User: The target is an ATP synthase F1 delta/epsilon subunit N-terminal domain-containing protein from a Candidatus Kaiserbacteria bacterium: MRCVISSPTNTDTYATLRSVILPTVRGTEQVLSGHAEYITRIDSGDVRLEAEDGTVEAVPVHNAICWVSAGEVRIIL

The starting binder is an antibody Fv, with heavy (HC) and light (LC) chains each numbered sequentially: VH: EVQLVQSGAEVKKPGSSVKVSCKASGYGSDLALLHWVRQAPGQSLEWIGYIDPDEGEADYNQKFKNRATLTVDNPTNTAYMELSSLRSEDTAFYYCVNRNVVKYYWGQGTLVTVSS VL: DIQLTQSPSTLSASVGDRVTITCRASESINYYNAYRLTWFQQKPGKAPKLLMYAISKLASGVPSRFSGSGSGTEFTLTISSLQPDDFATYYCQQRWNDKWSFGQGTKVEVK

In silico complex, binder last:
């Protein structure tokens, strides 16, 4: 699974992810491979990226739109 | 765990080209961007570029844009870095590198020696 | 592209010394890109080892004598009390649009 974090000036790509945990406005949501398509919003919080080797990184985001589709999470800042 | 295995050392003449291979294993259905970095003996690290193996799309350090070509052969999970118009200052270890979150997976390195 | 310049290029120090290495970026690094500022440690004949990420976060197994700080265009790596294992070359790295740049390195050597 991939996660792409984009702003008007920058893009960062994460691949070989086991899960992405989103601090959405509706609450904390976990995205796994094969997750259904949806769109949500993050006011503020850490996106947690878990690699297949168990490594976890927390990426702070603010005022973002998240799109989950076809095994990819796009986070637009 | 990602494993990156590179082709063996090469000795080249000035003006020729070199093509280094990097075979990736340990991925599921998706692949990370594959970066290429070089280091001349006793010198600093130098980023060459990356390729997205899913789309075959590459981007380069401007220093190498006219001489470096990054490609991928998806059926064999093998990436290639070709450097043309070789000069003596191109003598270096060439690494393929995957970054997965905060972990960096380095190939074993390929020594390319350019001598007349 | 963002250029990174390290200073000093070489630093002579003794065990127990406080060591500070500076990495200067050619452009201001905005808040959302700050976590992409990374430090590597490299010893001769070895691949670079991740030392710090996100300016100030220690990689797994890195001793607490290492610390990082900075914002905007200037970032520092500090070793509070230099140990024999710390004689190495240190590189800063920046990621921008998935493009990488490295500082030219700072060699920390025995005085």
């Amino acid at each position: 699974m991939r996660c792409v974090i984009s702003s008007p000036t920058n893009t960062d790509t994460y691949a070989t992810l086991r899960s992405v945990i989103l601090p959405t406005v509706r609450g904390t949501e976990q995205v796994l491979s094969g997750h259904a398509e949806y769109i949500t919003r993050i006011d503020s919080g850490d996106v947690r990226l878990e690699a297949e080797d168990g490594t976890v990184e927390a990426v702070p985001v603010h005022n973002a739109i998240c799109w989950v589709s076809a095994g990819e999470v796009r986070i637009i800042l | 765990e990602v494993q990156l295995v590179q082709s063996g050392a090469e000795v080249k003449k000035p003006g020729s080209s070199v093509k280094v291979s990097c075979k990736a294993s340990g991925y599921g259905s998706d692949l990370a961007l594959l970066h290429w970095v070089r280091q001349a003996p006793g010198q600093s690290l130098e980023w060459i570029g990356y390729i997205d193996p899913d789309e075959g799309e590459a981007d380069y350090n401007q220093k190498f844009k006219n001489r470096a070509t990054l490609t991928v052969d998806n059926p064999t999970n093998t990436a290639y870095m070709e450097l043309s118009s070789l000069r003596s200052e191109d003598t270096a270890f060439y690494y393929c590198v995957n970054r997965n979150v905060v972990k960096y997976y380095w190939g074993q390195g390929t020594l390319v020696t350019v001598s007349s | 592209d963002i250029q990174l310049t390290q200073s000093p290029s070489t630093l002579s120090a003794s065990v127990g010394d406080r060591v500070t290495i500076t990495c200067r970026a050619s452009e201001s690094i905005n808040y959302y890109n700050a976590y992409r500022l990374t430090w590597f440690q490299q010893k001769p004949g070895k691949a670079p080892k991740l030392l710090m990420y996100a300016i100030s976060k220690l990689a797994s197994g890195v001793p607490s004598r290492f610390s990082g700080s900075g914002s905007g265009t200037e970032f520092t790596l500090t070793i509070s009390s230099l140990q024999p294992d710390d004689f190495a070359t240190y590189y800063c790295q920046q990621r921008w649009n998935d493009k990488w740049s490295f500082g030219q390195g700072t060699k920390v050597e025995v005085k």

Where do they meet?

Model: The site spans target strands and loops, including Met1, Arg2, Thr9 to Leu17, Ala51 to Glu57, and Leu77. All structures and binding outcomes here are computational estimates, and none has been measured. Each trial makes a swap in the reference, the best design so far.

User: The first trial is HC D54S. In CDR-H2, Asp54 lies against target Arg2 and forms a salt bridge with it. What happens?

Model: Predicted affinity holds level, so the reference stays. Ser54 hydrogen-bonds to target Arg2, which may compensate for the missing charge pair.

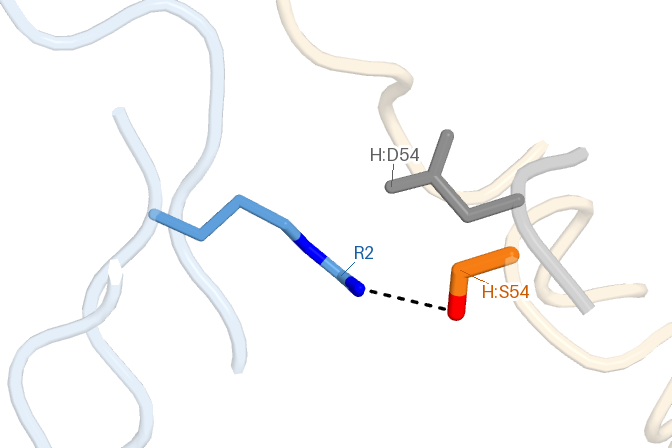
HC D54S beside target Arg2, with the old side chain gray, the new one orange and target residues blue. Here and below, any dashes link polar atoms that lie close in one sampled model; the text counts only contacts that most of the models share.

User: What about LC Y53F? This framework tyrosine only grazes target Glu57.

Model: It is an equally good predicted binder and is not kept. Phe53 has no lasting target contact, and the tyrosine's hydroxyl probably contributes little.

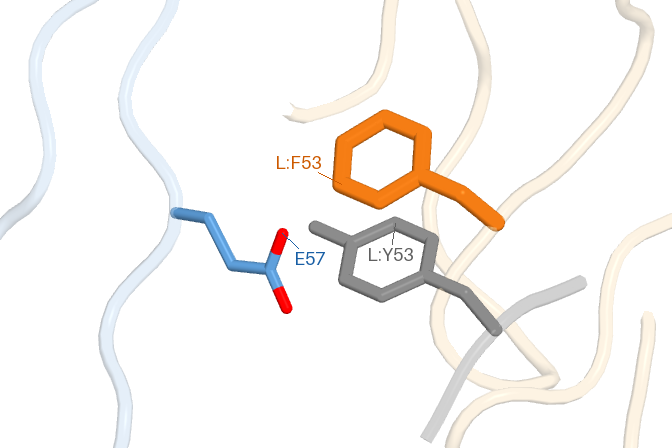
LC Y53F, shown with target Glu57.

User: HC D54E replaces the aspartate paired with target Arg2 again. How does it fare?

Model: Predicted affinity rises, and this becomes the reference. Glu54 makes the same packing contact and salt bridge with target Arg2. Its extra methylene may let the carboxylate reach the arginine more comfortably, though the contacts alone don't explain the gain.

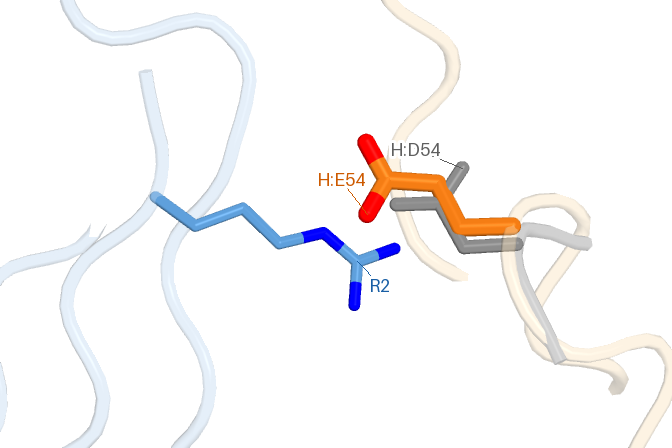
HC D54E, shown with target Arg2.

User: Next is HC K103R in CDR-H3, where the lysine rests against target Asp53 and pairs with its charge.

Model: The prediction hardly moves, so the lysine stays. Arg103 lies against target Thr55 without the salt bridge. LC Tyr31 gains contact with target Asn10, while LC Asn33 loses its hydrogen bond there and HC Asp30 stops packing against target Thr16. These shifts may roughly cancel.

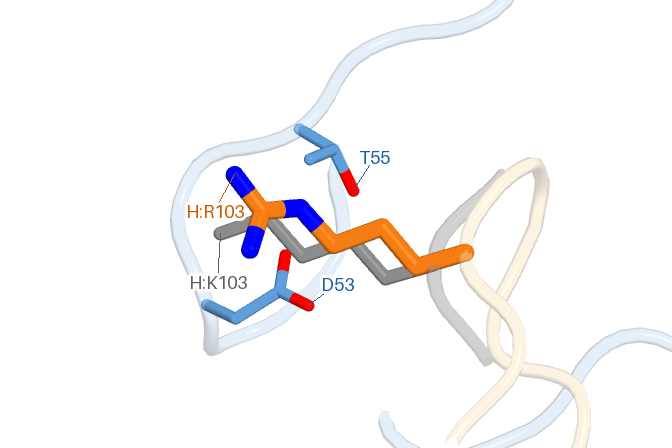
HC K103R with target Asp53 and Thr55.

User: LC Tyr31, in CDR-L1, has no consistent target contact in the reference. What does Y31F do?

Model: By the model, it is about as likely to bind, and the swap is dropped. Phe31 settles against target Ile5, Ser7, Asn10 and Leu77, but hydrogen bonds from LC Asn33 to target Asn10 and from LC Trp96 to the target Thr9 backbone disappear. The new packing may merely offset those polar losses.

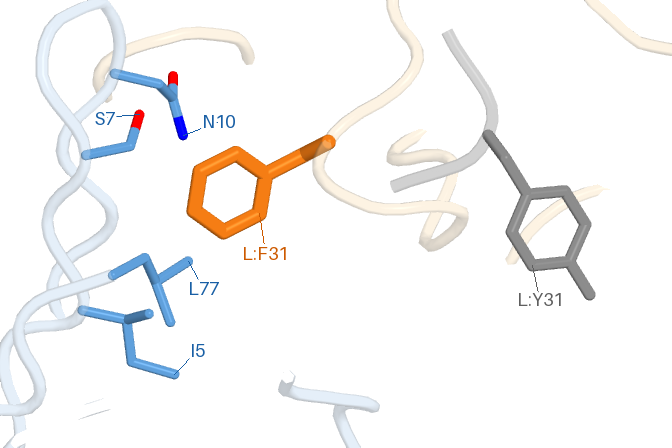
LC Y31F with target Ile5, Ser7, Asn10 and Leu77, the old binder overlaid on the new pose.

User: And HC P53S? This CDR-H2 proline makes no stable contact with the target.

Model: There is no clear predicted gain or loss, so the reference stands. Ser53 also stays off the target. HC Glu55 gains a salt bridge to target Arg2, while HC Asp30 and Asn100 lose hydrogen bonds to target Met1 and Thr16, respectively, which looks like an even trade.

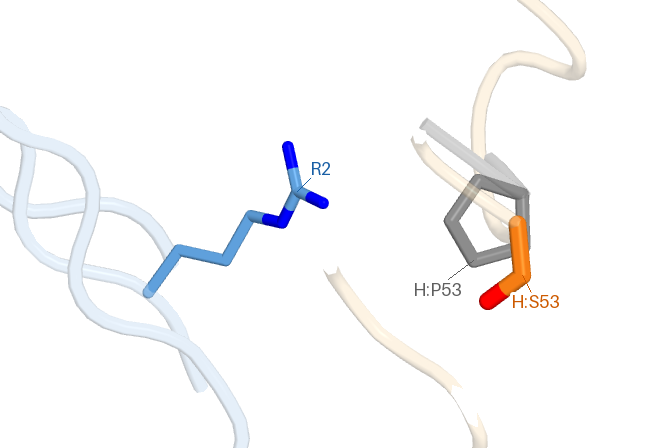
HC P53S, shown with target Arg2.

User: LC R36A changes a CDR-L1 arginine that lies against target Asp12 in a salt bridge. What follows?

Model: Predicted affinity falls, and the arginine is retained. Ala36 makes no lasting target contact. A methyl group has neither the reach nor the charge to partner target Asp12, which probably accounts for the loss.

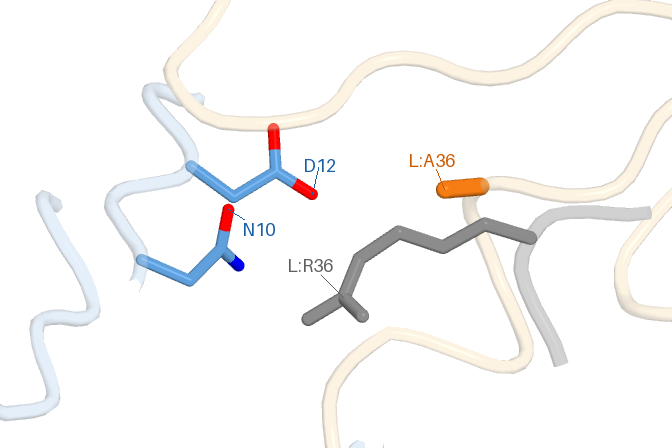
LC R36A with target Asn10 and Asp12.

User: How about HC A32G in CDR-H1? The alanine just brushes target Ala15 and Thr16.

Model: This is a better predicted binder and takes over as the reference. Gly32 only skims target Arg2 and Ala15, but its neighbors rearrange. The HC Gly28 backbone hydrogen-bonds to target Glu52, and HC Asp30 gains a salt bridge to target Arg2 and a backbone-to-backbone bond with target Thr16. Asp30 gives up its bond to target Met1 and its packing on Thr16, and HC Glu54 loses its salt bridge. Glycine allows backbone angles that alanine disfavors, so it may let the loop fit more closely.

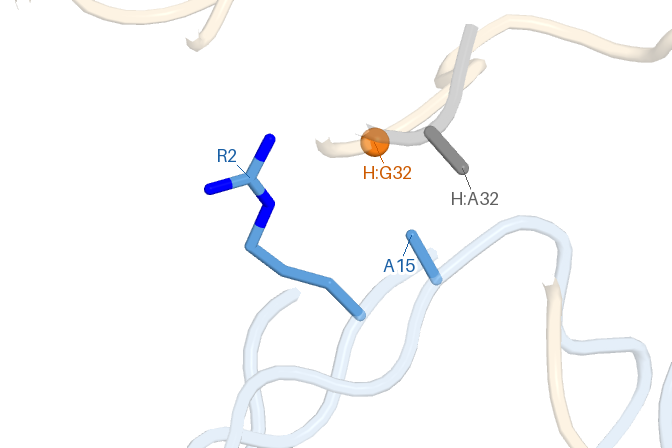
HC A32G with target Arg2 and Ala15.

User: Now HC P53S is tried on the reference carrying Gly32. The proline still has no regular target contact.

Model: The result is a predicted gain, and Ser53 joins the reference. It makes no steady contact itself, but the HC Ser29 backbone now hydrogen-bonds to target Glu52. Removing proline's rigid ring may help the neighboring CDR-H1 settle. Since the same swap is neutral with Ala32, its benefit appears to depend on Gly32.

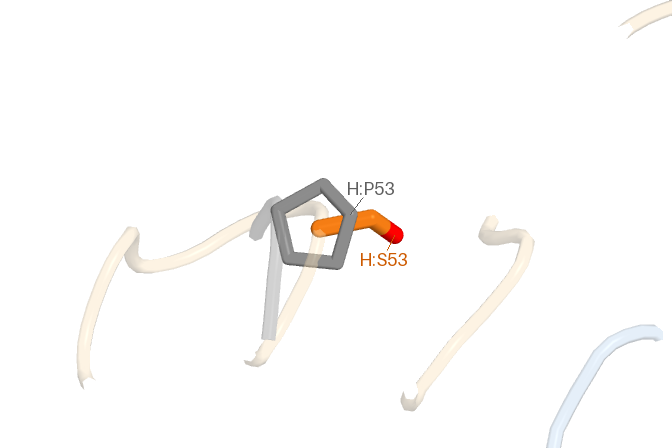
HC P53S, with no target residue near enough to draw.

User: What of LC D98W? In CDR-L3, Asp98 bonds backbone to backbone with target Thr11 and hydrogen-bonds to both the side chain and backbone of Thr13. It packs against target Asp12 and Thr13, close to Asp12's like charge.

Model: Predicted affinity falls sharply, so the swap is discarded. Trp98 lies against target Thr11 and Asp12 and keeps a hydrogen bond to Thr13, but the bonds to the target backbone vanish. Farther off, HC Ser29 loses its bonds to target Met1 and Glu52. The bulky ring probably cannot reproduce aspartate's close polar fit, and new salt bridges from HC Arg99 and Lys103 don't make up for it.

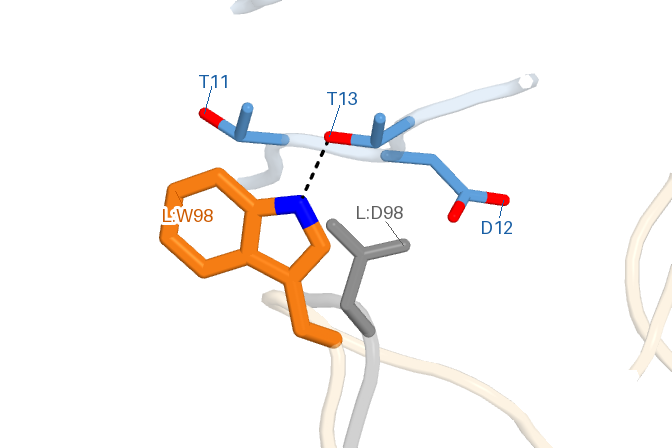
LC D98W with target Thr11, Asp12 and Thr13.

User: LC A59Q alters a CDR-L2 alanine with no persistent target contact. Does it matter?

Model: Predicted affinity is essentially unchanged, and the alanine remains. Gln59 finds no partner either, presumably because it sits too far from the target.

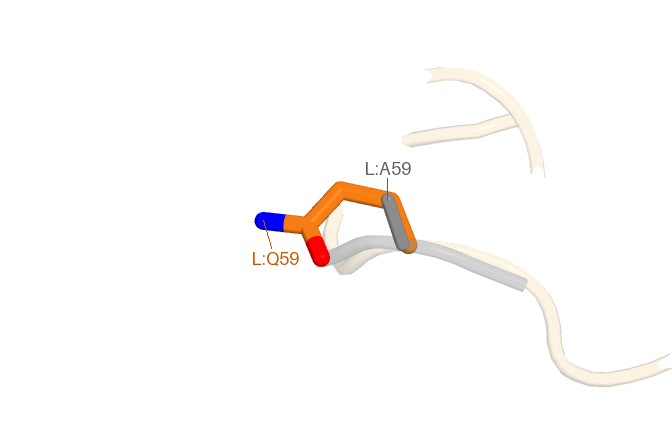
LC A59Q, with no target residue within drawing range.

User: And LC N33S, in CDR-L1? In this reference, the asparagine only grazes target Pro60.

Model: The variant is a comparable predicted binder and is set aside. Ser33 has no stable target contact, and such a faint touch probably costs little to lose.

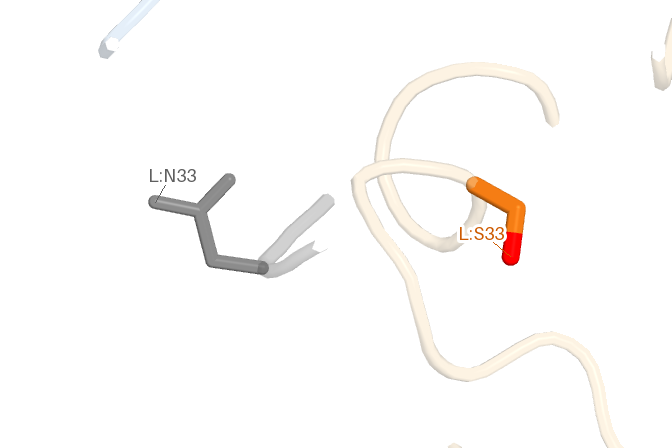
LC N33S, with the old binder overlaid on the new pose and no target residue close enough to show.

User: LC D98S returns to the aspartate that hydrogen-bonds to target Thr11 and Thr13 beside Asp12. What is the outcome?

Model: It is far less likely to bind, by the model, and Asp98 stays. Ser98 only hydrogen-bonds to the target Thr11 backbone, and HC Ser29 again loses its bonds. Both a small and a large replacement remove the charge repulsion yet fare much worse, suggesting that aspartate's hydrogen bonding outweighs its awkward position near target Asp12.

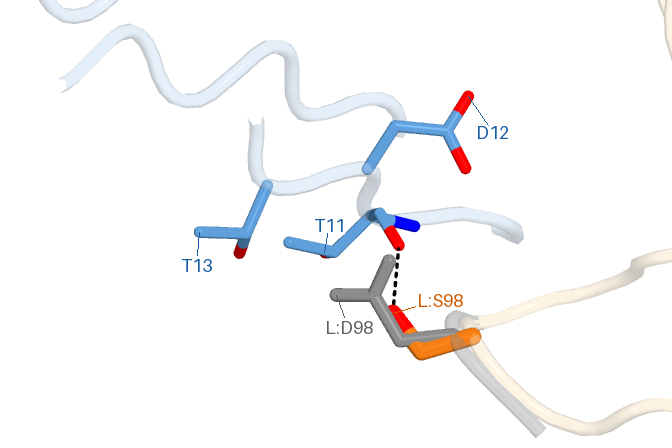
LC D98S with target Thr11, Asp12 and Thr13.

User: HC Leu31, in CDR-H1, lightly touches target Ala15 and Thr16. What does L31F bring?

Model: It brings a predicted loss and is not carried forward. Phe31 just brushes target Thr16. HC Gly28 and Ser29 lose their bonds to target Glu52, and Ser29 its bond to target Met1, although salt bridges form from HC Glu54 and Lys103. The larger ring may disturb the loop's shape.

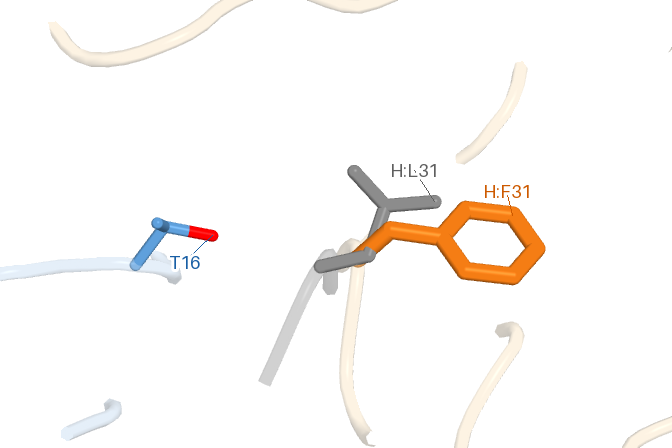
HC L31F, shown with target Thr16.

User: How does HC L31N fare, replacing that same leucine near target Ala15 and Thr16?

Model: It is a much poorer predicted binder, so the reference holds. The Asn31 backbone hydrogen-bonds to target Arg2, and HC Gly28 bonds to target Thr16 instead of Glu52, while HC Ser29 loses both partners. Asparagine is near leucine in size but polar, so the loop may depend on leucine's hydrophobic character.

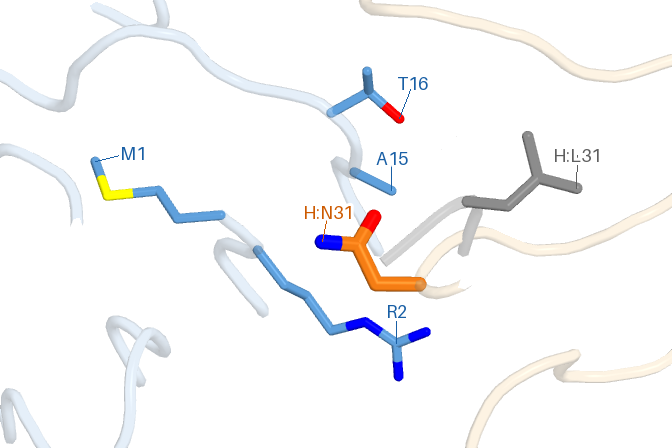
HC L31N with target Met1, Arg2, Ala15 and Thr16, the old binder overlaid on the new pose.

User: And HC L31G, which removes the side chain that skims target Ala15 and Thr16?

Model: The predicted loss is large, and leucine is kept. Gly31 also bonds to target Arg2 through its backbone, and the same HC Gly28 and Ser29 bonds disappear. Together, these replacements suggest that leucine's shape and hydrophobicity hold CDR-H1 in place, with phenylalanine a partial substitute.

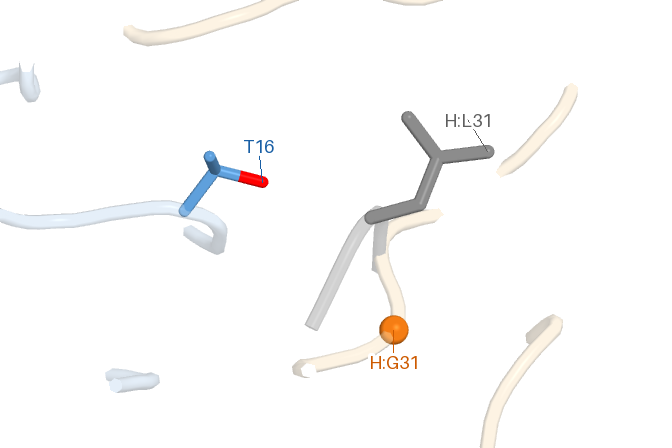
HC L31G, shown with target Thr16.

User: What about HC R99Y in CDR-H3? The arginine hydrogen-bonds to the target Thr13 backbone.

Model: Predicted affinity falls, leaving the reference as it is. Tyr99 hydrogen-bonds to target Glu57 instead. HC Val101 gains packing against target Thr55 and Val56, but HC Ser29 loses its bonds. Arginine's long, flexible side chain probably suits the target's backbone here better than a rigid ring does.

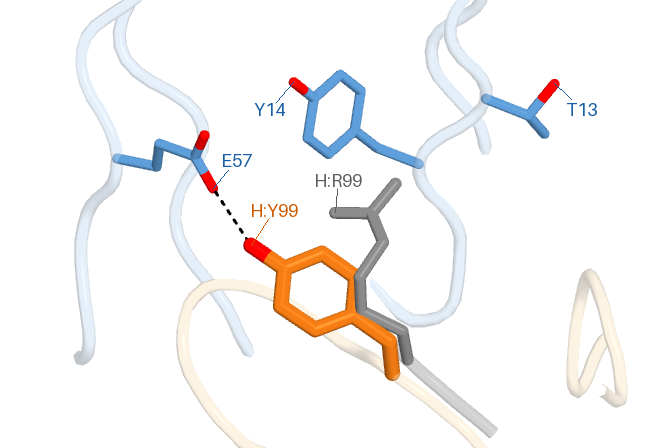
HC R99Y with target Thr13, Tyr14 and Glu57.

User: Which design is best overall?

Model: The one carrying HC D54E, A32G and P53S, with LC unchanged. It is a far better predicted binder than the start, and its modelled interface is confident.

Its sequence is: VH: EVQLVQSGAEVKKPGSSVKVSCKASGYGSDLGLLHWVRQAPGQSLEWIGYIDSEEGEADYNQKFKNRATLTVDNPTNTAYMELSSLRSEDTAFYYCVNRNVVKYYWGQGTLVTVSS VL: DIQLTQSPSTLSASVGDRVTITCRASESINYYNAYRLTWFQQKPGKAPKLLMYAISKLASGVPSRFSGSGSGTEFTLTISSLQPDDFATYYCQQRWNDKWSFGQGTKVEVK

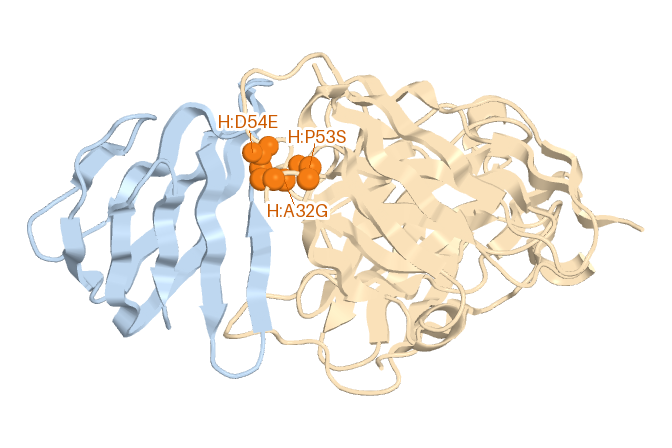
The whole final complex, with the target pale blue, the binder pale orange and side chains that differ from the start as orange spheres.

User: So what does this target want from a binder?

Model: The predictions favor a polar grip on target Thr11 to Thr13: aspartate at LC 98 for hydrogen bonding, arginine at LC 36 to pair with Asp12, and arginine at HC 99 to reach the Thr13 backbone.

They also favor acidic side chains at target Arg2, supplied by HC Asp30 and Asp52, and a CDR-H1 whose backbone meets target Thr16 and Glu52. That fit appears to depend on residues with little direct contact: leucine at HC 31, glycine at HC 32 and, alongside that glycine, serine at HC 53. Glutamate at HC 54 brings a predicted gain when introduced, though it has no steady contact in the final model. HC Val101, Val102 and Lys103 add packing around target Ala51, Thr55 and Glu57.

The predictions argue against replacing LC Asp98 just to relieve charge repulsion, trimming LC Arg36, putting tyrosine at HC 99, or treating HC Leu31 as dispensable. The swaps tried at HC 103 and LC 31, 33, 53 and 59 make little predicted difference.